# Interface substitutions in a nanobody designed against kinesin light chain

The target is kinesin light chain from Bdelloidea.

Target sequence: MSGEDKDEAEGVVCRSIINYEKALTVQKEQLPSDHPDIARTLFNMGHCYVALTNYDQGLKLMTEALEICRKSLPSNHSDLALTYSSLGSLYVILKQNELALEYFVKASEIHYAAGKPDKRDLWITETSIRRTFS

Starting nanobody, numbered sequentially along the chain: QVQLQESGGGLVQAGGSLRLSCAASGTIVIIYDMGWYRQAPGKERELVASILLDGDTDYADSVKGRFTISRDNAKNTVYLQMNSLKPEDTAVYYCAVVAFTFDDDPSGGSYWGQGTQVTVSS

A model of the two together, with the target as the first chain:
């Protein structure tokens, strides 16, 4: 309803993107290309673009973050699971339910392998299964 | 960083109605999914209904046609209209969201409320 409230929230997200872009520039100059800090910045930027309904840019950034996480983090690292579940959420928005399910299952498998299964991950995965088969 | 406040639970006779509300607050970038789970004594927590950012919904078979989920994205609030209530619907109802938040230590994932009791007497 309030156009000013929406404009203010978009302004905060846009300023966050500008700050993440500045951080990313410095990180790429100072860190190896597969450094997990670069992945975290890309990941955070991706969510901001999704919040602005720029799904293509969000997908691009989160996918790049995932590839770095795969190279730089242990296979049971919680940041890797978070990246998978975030891509799952985005693929749900994009109506690609089979891909979304694959990503949610991967996140759940990581939590299981780390000895930290979480019923909240099960909720997300169960909902994705229902969407895929209905 | 996300706080969920449920309301609207209570005691109602079979055939009656209740409306649950859950407001999310905090340093939220986006809420992807919002939904309701319930847990009856001695049972596992089960999905009741969920709703995506774009309004797509999913319901447990046991509540289809009786319960309606909706969300108000401007208020970060999800609602569950529960009609034609049965004693079998008696449970603690939990609000849940999948969200991503701001800050220097950002986090994402699922967040749960503390629950609100719904009791349906015959």
């Amino acid at each position: 309803m309030s156009g000013e409230d929406k404009d203010e929230a978009e302004g905060v997200v846009c300023r966050s993107i500008i700050n993440y872009e500045k951080a990313l520039t410095v990180q790429k100059e100072q860190l190896p290309s597969d450094h997990p800090d670069i992945a975290r910045t890309l990941f955070n930027m991706g969510h901001c673009y999704v919040a602005l309904t720029n799904y293509d840019q969000g997908l691009k950034l989160m996918t790049e973050a995932l590839e770095i996480c795969r190279k730089s983090l242990p296979s049971n690292h919680s940041d890797l699971a978070l990246t998978y579940s975030s891509l799952g959420s985005l693929y749900v928005i994009l109506k690609q339910n089979e891909l979304a399910l694959e990503y949610f299952v991967k996140a759940s498998e990581i939590h299981y392998a780390a000895g930290k299964p979480d019923k909240r991950d099960l909720w997300i995965t169960e909902t994705s299964i229902r969407r895929t088969f209905s | 960083q996300v706080q969920l406040q449920e309301s609207g639970g209570g005691l109602v006779q079979a055939g009656g109605s209740l409306r649950l509300s859950c407001a999310a607050s905090g340093t939220i970038v986006i809420i992807y999914d919002m939904g309701w789970y319930r847990q009856a004594p001695g049972k596992e927590r089960e999905l009741v209904a969920s709703i995506l950012l774009d309004g797509d919904t999913d319901y447990a078979d046991s509540v289809k046609g009786r319960f309606t989920i909706s969300r108000d994205n401007a208020k970060n609030t999800v609602y569950l209209q529960m009609n034609s209530l049965k004693p079998e619907d008696t449970a603690v109802y939990y609000c849940a969201v999948v969200a991503f938040t701001f800050d220097d230590d950002p986090s994402g994932g699922s967040y749960w409320g503390q629950g609100t009791q719904v009791t349906v007497s015959s």

All structures, and the effect attributed to each substitution, are computed predictions rather than measurements.

## CDR1 and CDR2 beside target C48 and I93

The first mutant carries V29I in CDR1, and its modelled interaction is far weaker than that of the starting design. Binder V29 rests against C48 on a target helix, whereas the mutant has no reliable placement on the target. Isoleucine adds just one carbon, so the result suggests a snug site with little room to spare. The starting design remains the incumbent, the best design so far.

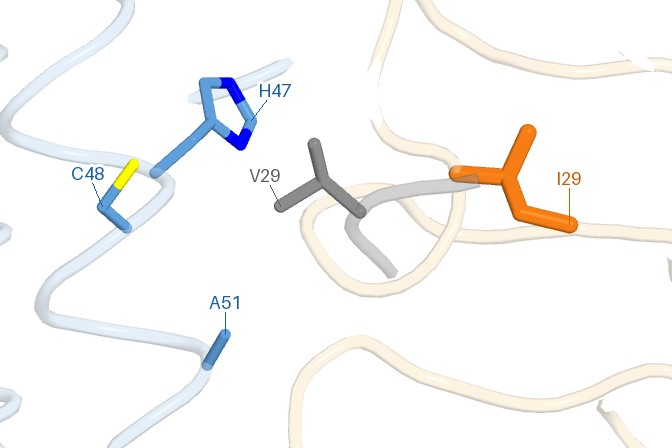
Binder V29I near target H47, C48 and A51, with the old side chain in gray, the new one in orange and target residues in blue. Each close-up shows one of several predicted models, with close polar atoms joined by dashes; the description keeps to bonds found in a majority of the models.

With L53V in CDR2, computed binding drops sharply. Binder L53 only grazes target I93, yet shortening it leaves the nanobody's position uncertain. So slight a contact does not explain the loss, although valine's branching next to the backbone might disturb the loop. L53 is retained.

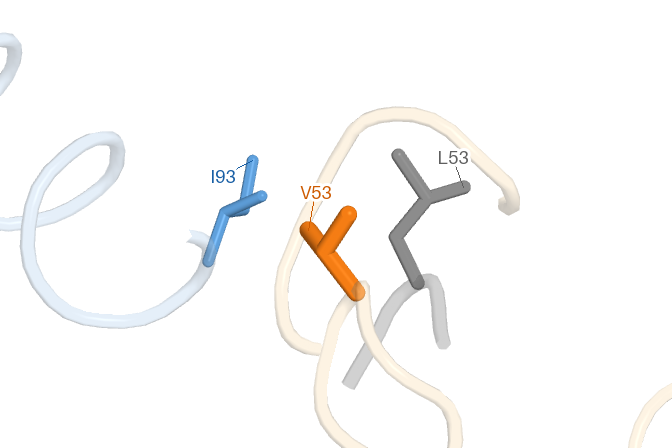
Binder L53V, laid onto the earlier design's pose, beside target I93.

## CDR3 and the target's N-terminal helices

The substitution F100T weakens the modelled interaction. The ring of binder F100 lies against target F43, N44 and H47, and no dependable arrangement emerges with threonine. A small polar side chain probably cannot cover this partly aromatic surface, and the incumbent stands.

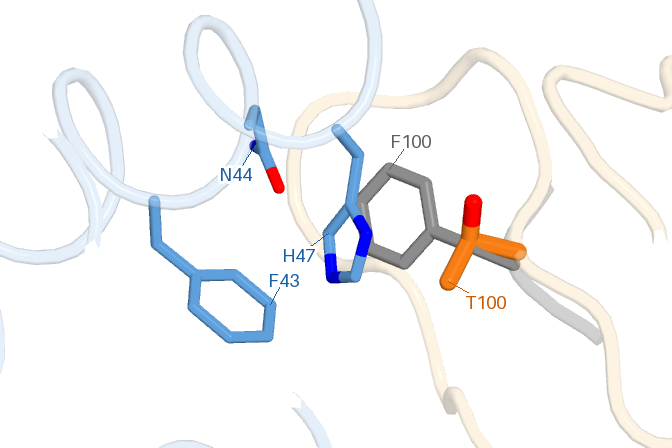
Binder F100T with target F43, N44 and H47.

For F102L, computed binding is about the same. Binder F102 contacts target V12 and V13, while leucine settles against target Y20 instead. One hydrophobic contact seems to compensate for the other, and the substitution is not carried forward.

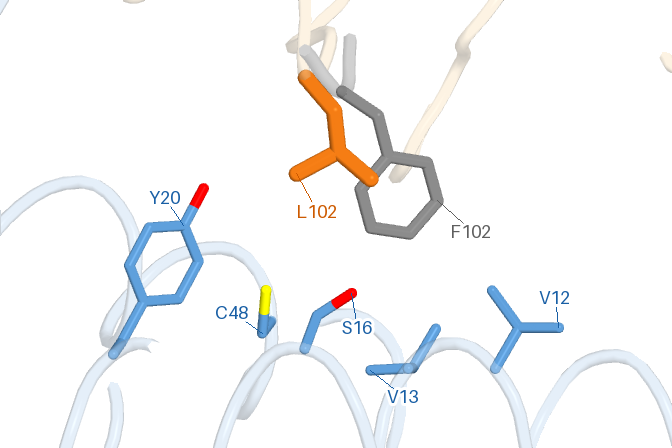
Binder F102L among target V12, V13, S16, Y20 and C48.

## CDR1 and CDR2 facing target H47, W123 and R131

Y32F in CDR1 makes the modelled interaction much weaker. Binder Y32 hydrogen-bonds to target H47 and nestles among H47, V50, S89 and I93. Phenylalanine keeps the ring but lacks the hydroxyl, and the mutant cannot be placed with confidence. This points to the hydroxyl, and presumably its hydrogen bond, as an anchor in an otherwise fairly nonpolar site. The tyrosine stays.

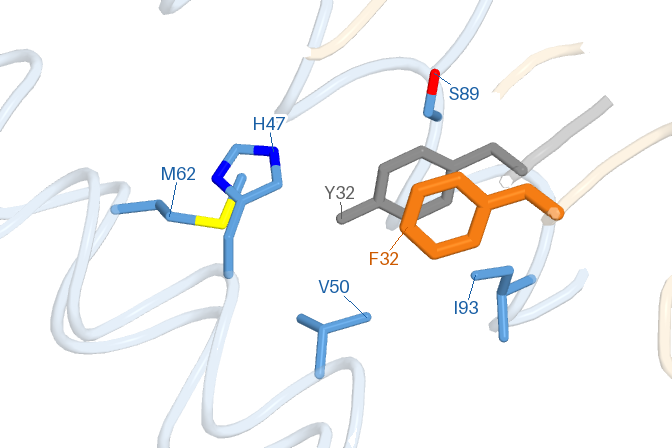
Binder Y32F with target H47, V50, M62, S89 and I93.

Computed binding falls steeply with D33P. In the incumbent, binder D33 forms a salt bridge with target R131; the proline mutant has no well-defined position on the target. Proline both removes the charge and constrains the backbone, and either change could be responsible. It is not adopted.

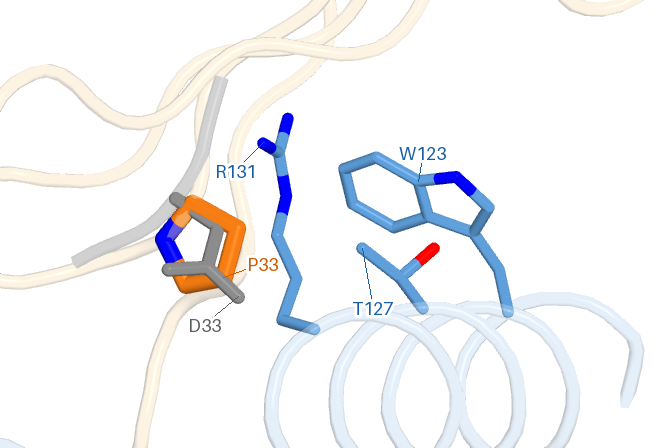
Binder D33P near target W123, T127 and R131.

The M34Y mutant shows essentially no change in the modelled interaction. Methionine and tyrosine alike make only glancing contact with target W123, so the aromatic ring appears to add nothing useful to the interface. The incumbent keeps M34.

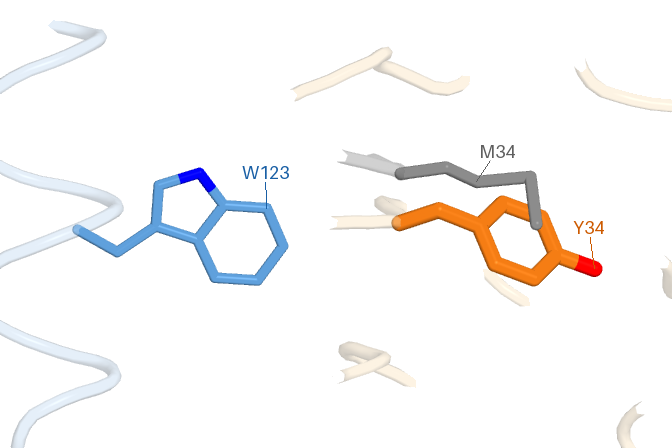
Binder M34Y beside target W123.

Back at binder position 32, Y32N sends computed binding far down. The hydrogen bond to target H47 and the surrounding packing give way to an uncertain complex. Asparagine can form hydrogen bonds, but it is shorter and has no ring. Taken with Y32F, this suggests that the site needs both the bulk of tyrosine and a polar group at its tip, and Y32 again remains.

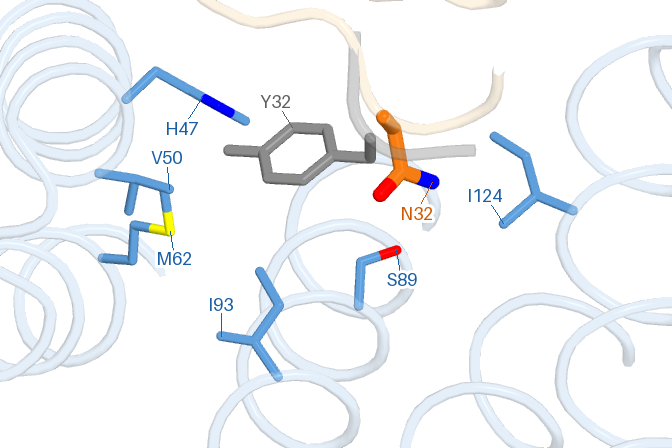
Binder Y32N with target H47, V50, M62, S89, I93 and I124.

In CDR2, S50L greatly weakens the modelled interaction. Binder S50 hydrogen-bonds to target R131, and with leucine no convincing pose is found. Leucine's side chain cannot make that bond and may also crowd the charged arginine with nonpolar bulk. The starting design is still the incumbent.

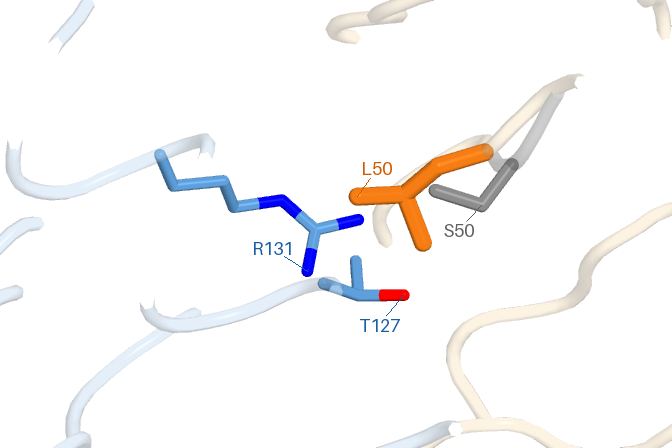
Binder S50L, superimposed on the earlier design's pose, with target T127 and R131.

## CDR3 between target H47 and W123

A96L, at the base of CDR3, leaves computed binding roughly level. Binder A96 has no consistent contact with the target, while the longer leucine reaches target W123. There seems to be room for it, but the added contact brings no evident benefit, and alanine is retained.

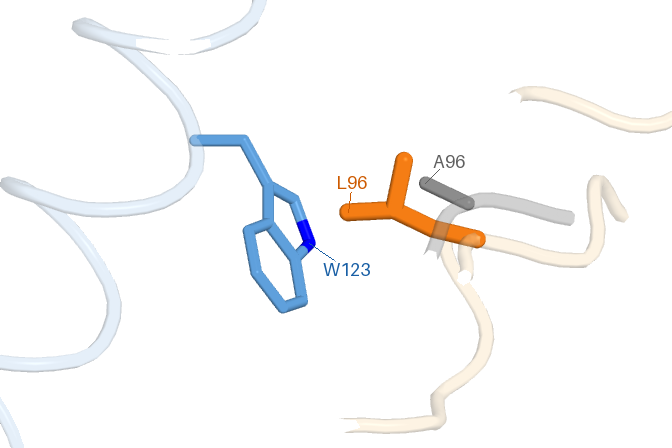
Binder A96L next to target W123.

With V98D, the modelled interaction gets stronger. Binder V98 makes nonpolar contact with target W123 and I124. Aspartate still lies against W123, gives up I124 and forms a hydrogen bond to target S89. Supplying a partner for that serine hydroxyl plausibly outweighs the lost packing, even beside hydrophobic neighbours. The V98D mutant becomes the incumbent.

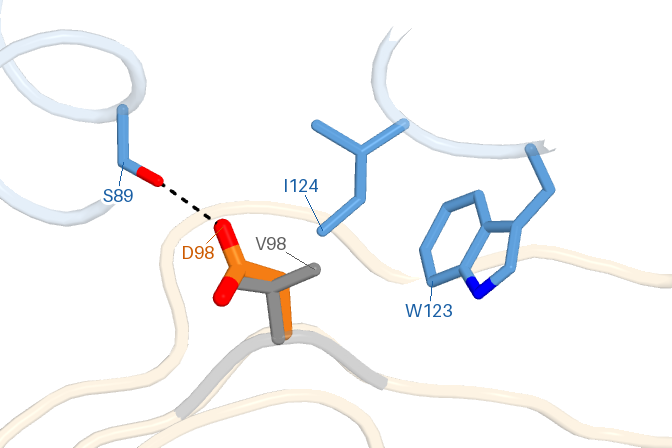
Binder V98D with target S89, W123 and I124.

Adding F100Y to this incumbent makes little difference to computed binding. Tyrosine preserves the contacts with target F43 and H47, reaches L82, and hydrogen-bonds to N44, which phenylalanine only lay against. Elsewhere, binder D33 regains the salt bridge to target R131 seen in the starting design, binder Y37 hydrogen-bonds to target T127, and binder K75 meets target M1. These additions yield no net advantage. Alongside F100T, the result suggests that the ring is what matters here, and F100 is kept.

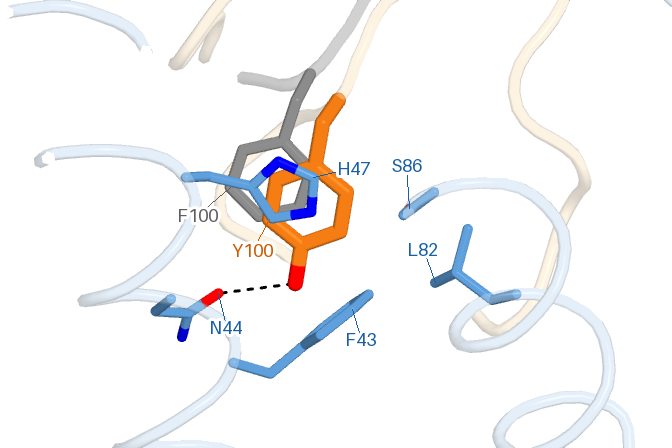
Binder F100Y among target F43, N44, H47, L82 and S86.

The modelled interaction becomes far weaker with G108W. Binder G108 lightly brushes target L82 and R120. Tryptophan presses against L82, but the nanobody shifts on the target. Although binder Y37 gains a hydrogen bond to target R120, the bonds from binder D98 to target S89 and from the binder Y59 backbone to target R130 disappear, and binder F100 leaves target F43. The large ring, or the loss of glycine's flexibility, probably forces this rearrangement. The incumbent is unchanged.

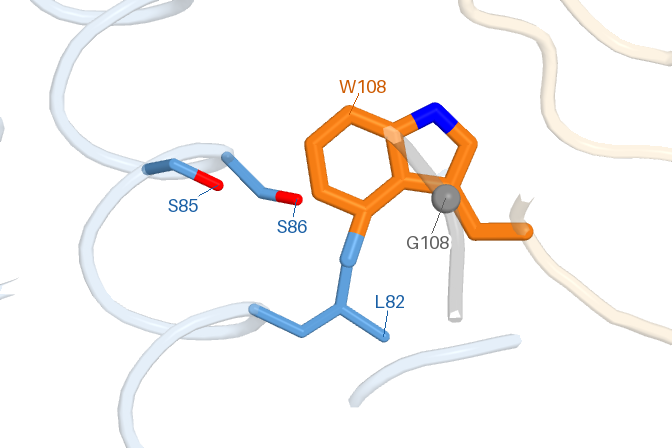
Binder G108W near target L82, S85 and S86.

Computed binding goes up with S110Y. Binder S110 touches target R120 and W123; tyrosine keeps both contacts and extends to I124. Binder Y37 also gains a hydrogen bond to target T127. The ring likely covers nonpolar surface on this helix that serine cannot reach, including the I124 contact given up with V98D. S110Y joins V98D in the incumbent.

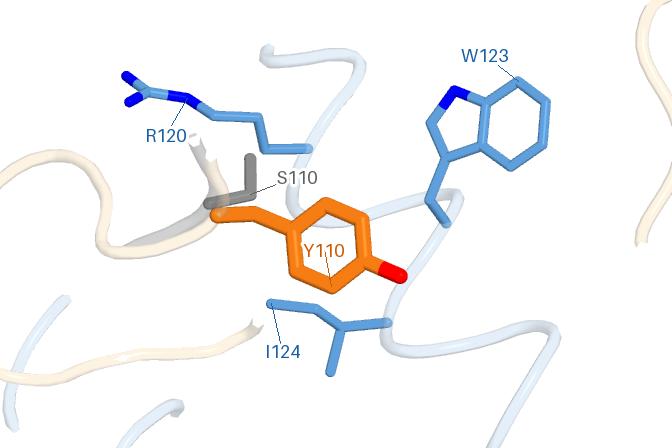
Binder S110Y with target R120, W123 and I124.

## CDR1 at target V50 and A51

I30V strengthens the modelled interaction. Both side chains sit against target V50 and A51, so the local contacts do not explain the difference. Elsewhere, binder Y32 gains packing with target L90, and binder D56 with target K95. Meanwhile, binder Y37 loses its hydrogen bond to target T127, and binder F100 its contact with target N44. The smaller valine may let the nanobody seat itself slightly differently. This substitution is carried forward.

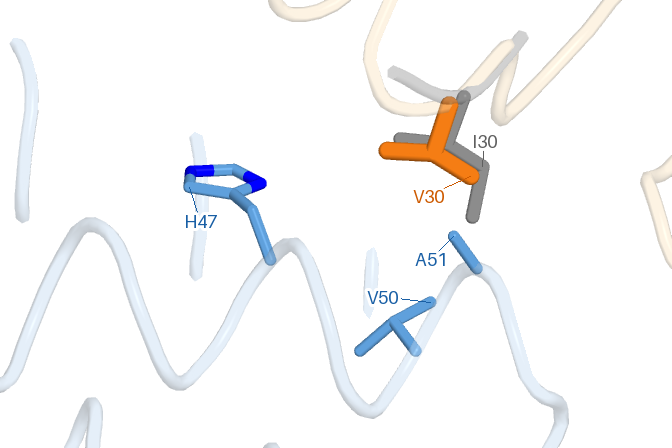
Binder I30V beside target H47, V50 and A51.

## The whole interface

The best design overall combines I30V, V98D and S110Y. Its computed binding is far stronger than that of the starting design, and its interface is predicted with confidence.

Final nanobody sequence: QVQLQESGGGLVQAGGSLRLSCAASGTIVVIYDMGWYRQAPGKERELVASILLDGDTDYADSVKGRFTISRDNAKNTVYLQMNSLKPEDTAVYYCAVDAFTFDDDPSGGYYWGQGTQVTVSS

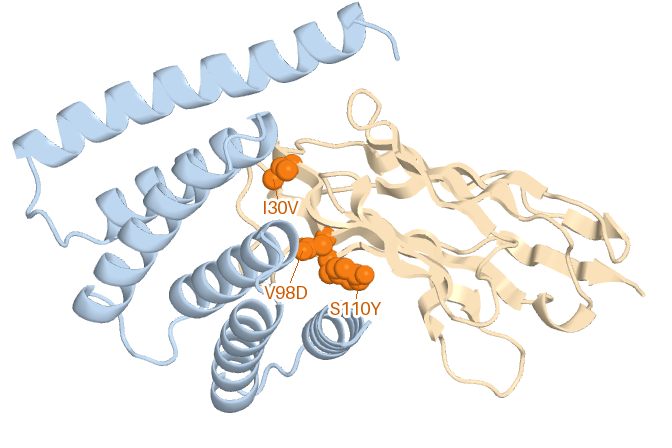
The final complex, with the target in pale blue, the binder in pale orange and the side chains changed by I30V, V98D and S110Y as orange spheres.

The predictions favor a binder that sets aromatic side chains against the target's helices: tyrosine at binder position 32, bonded to target H47; phenylalanine or tyrosine at 100, against target F43 and H47; and tyrosine at 110, over target R120 and I124. Valine is preferred to isoleucine at binder positions 29 and 30, along the target helix bearing C48, V50 and A51.

Among polar residues, they favor aspartate at binder position 98 for target S89 and serine at 50 for target R131. Binder D54, D56 and D58 complement the target's basic K95, R131 and R130, although no mutant tests these salt bridges. Binder positions 34, 96 and 102 each tolerate the one alternative tried, without benefit.

The predictions argue against bulky substitutions at binder positions 50 and 108, proline at 33, valine at 53, and loss of the hydroxyl at 32 or the ring at 100. Added contacts alone are not enough, and the modelled interaction suffers when one comes at the cost of the existing fit.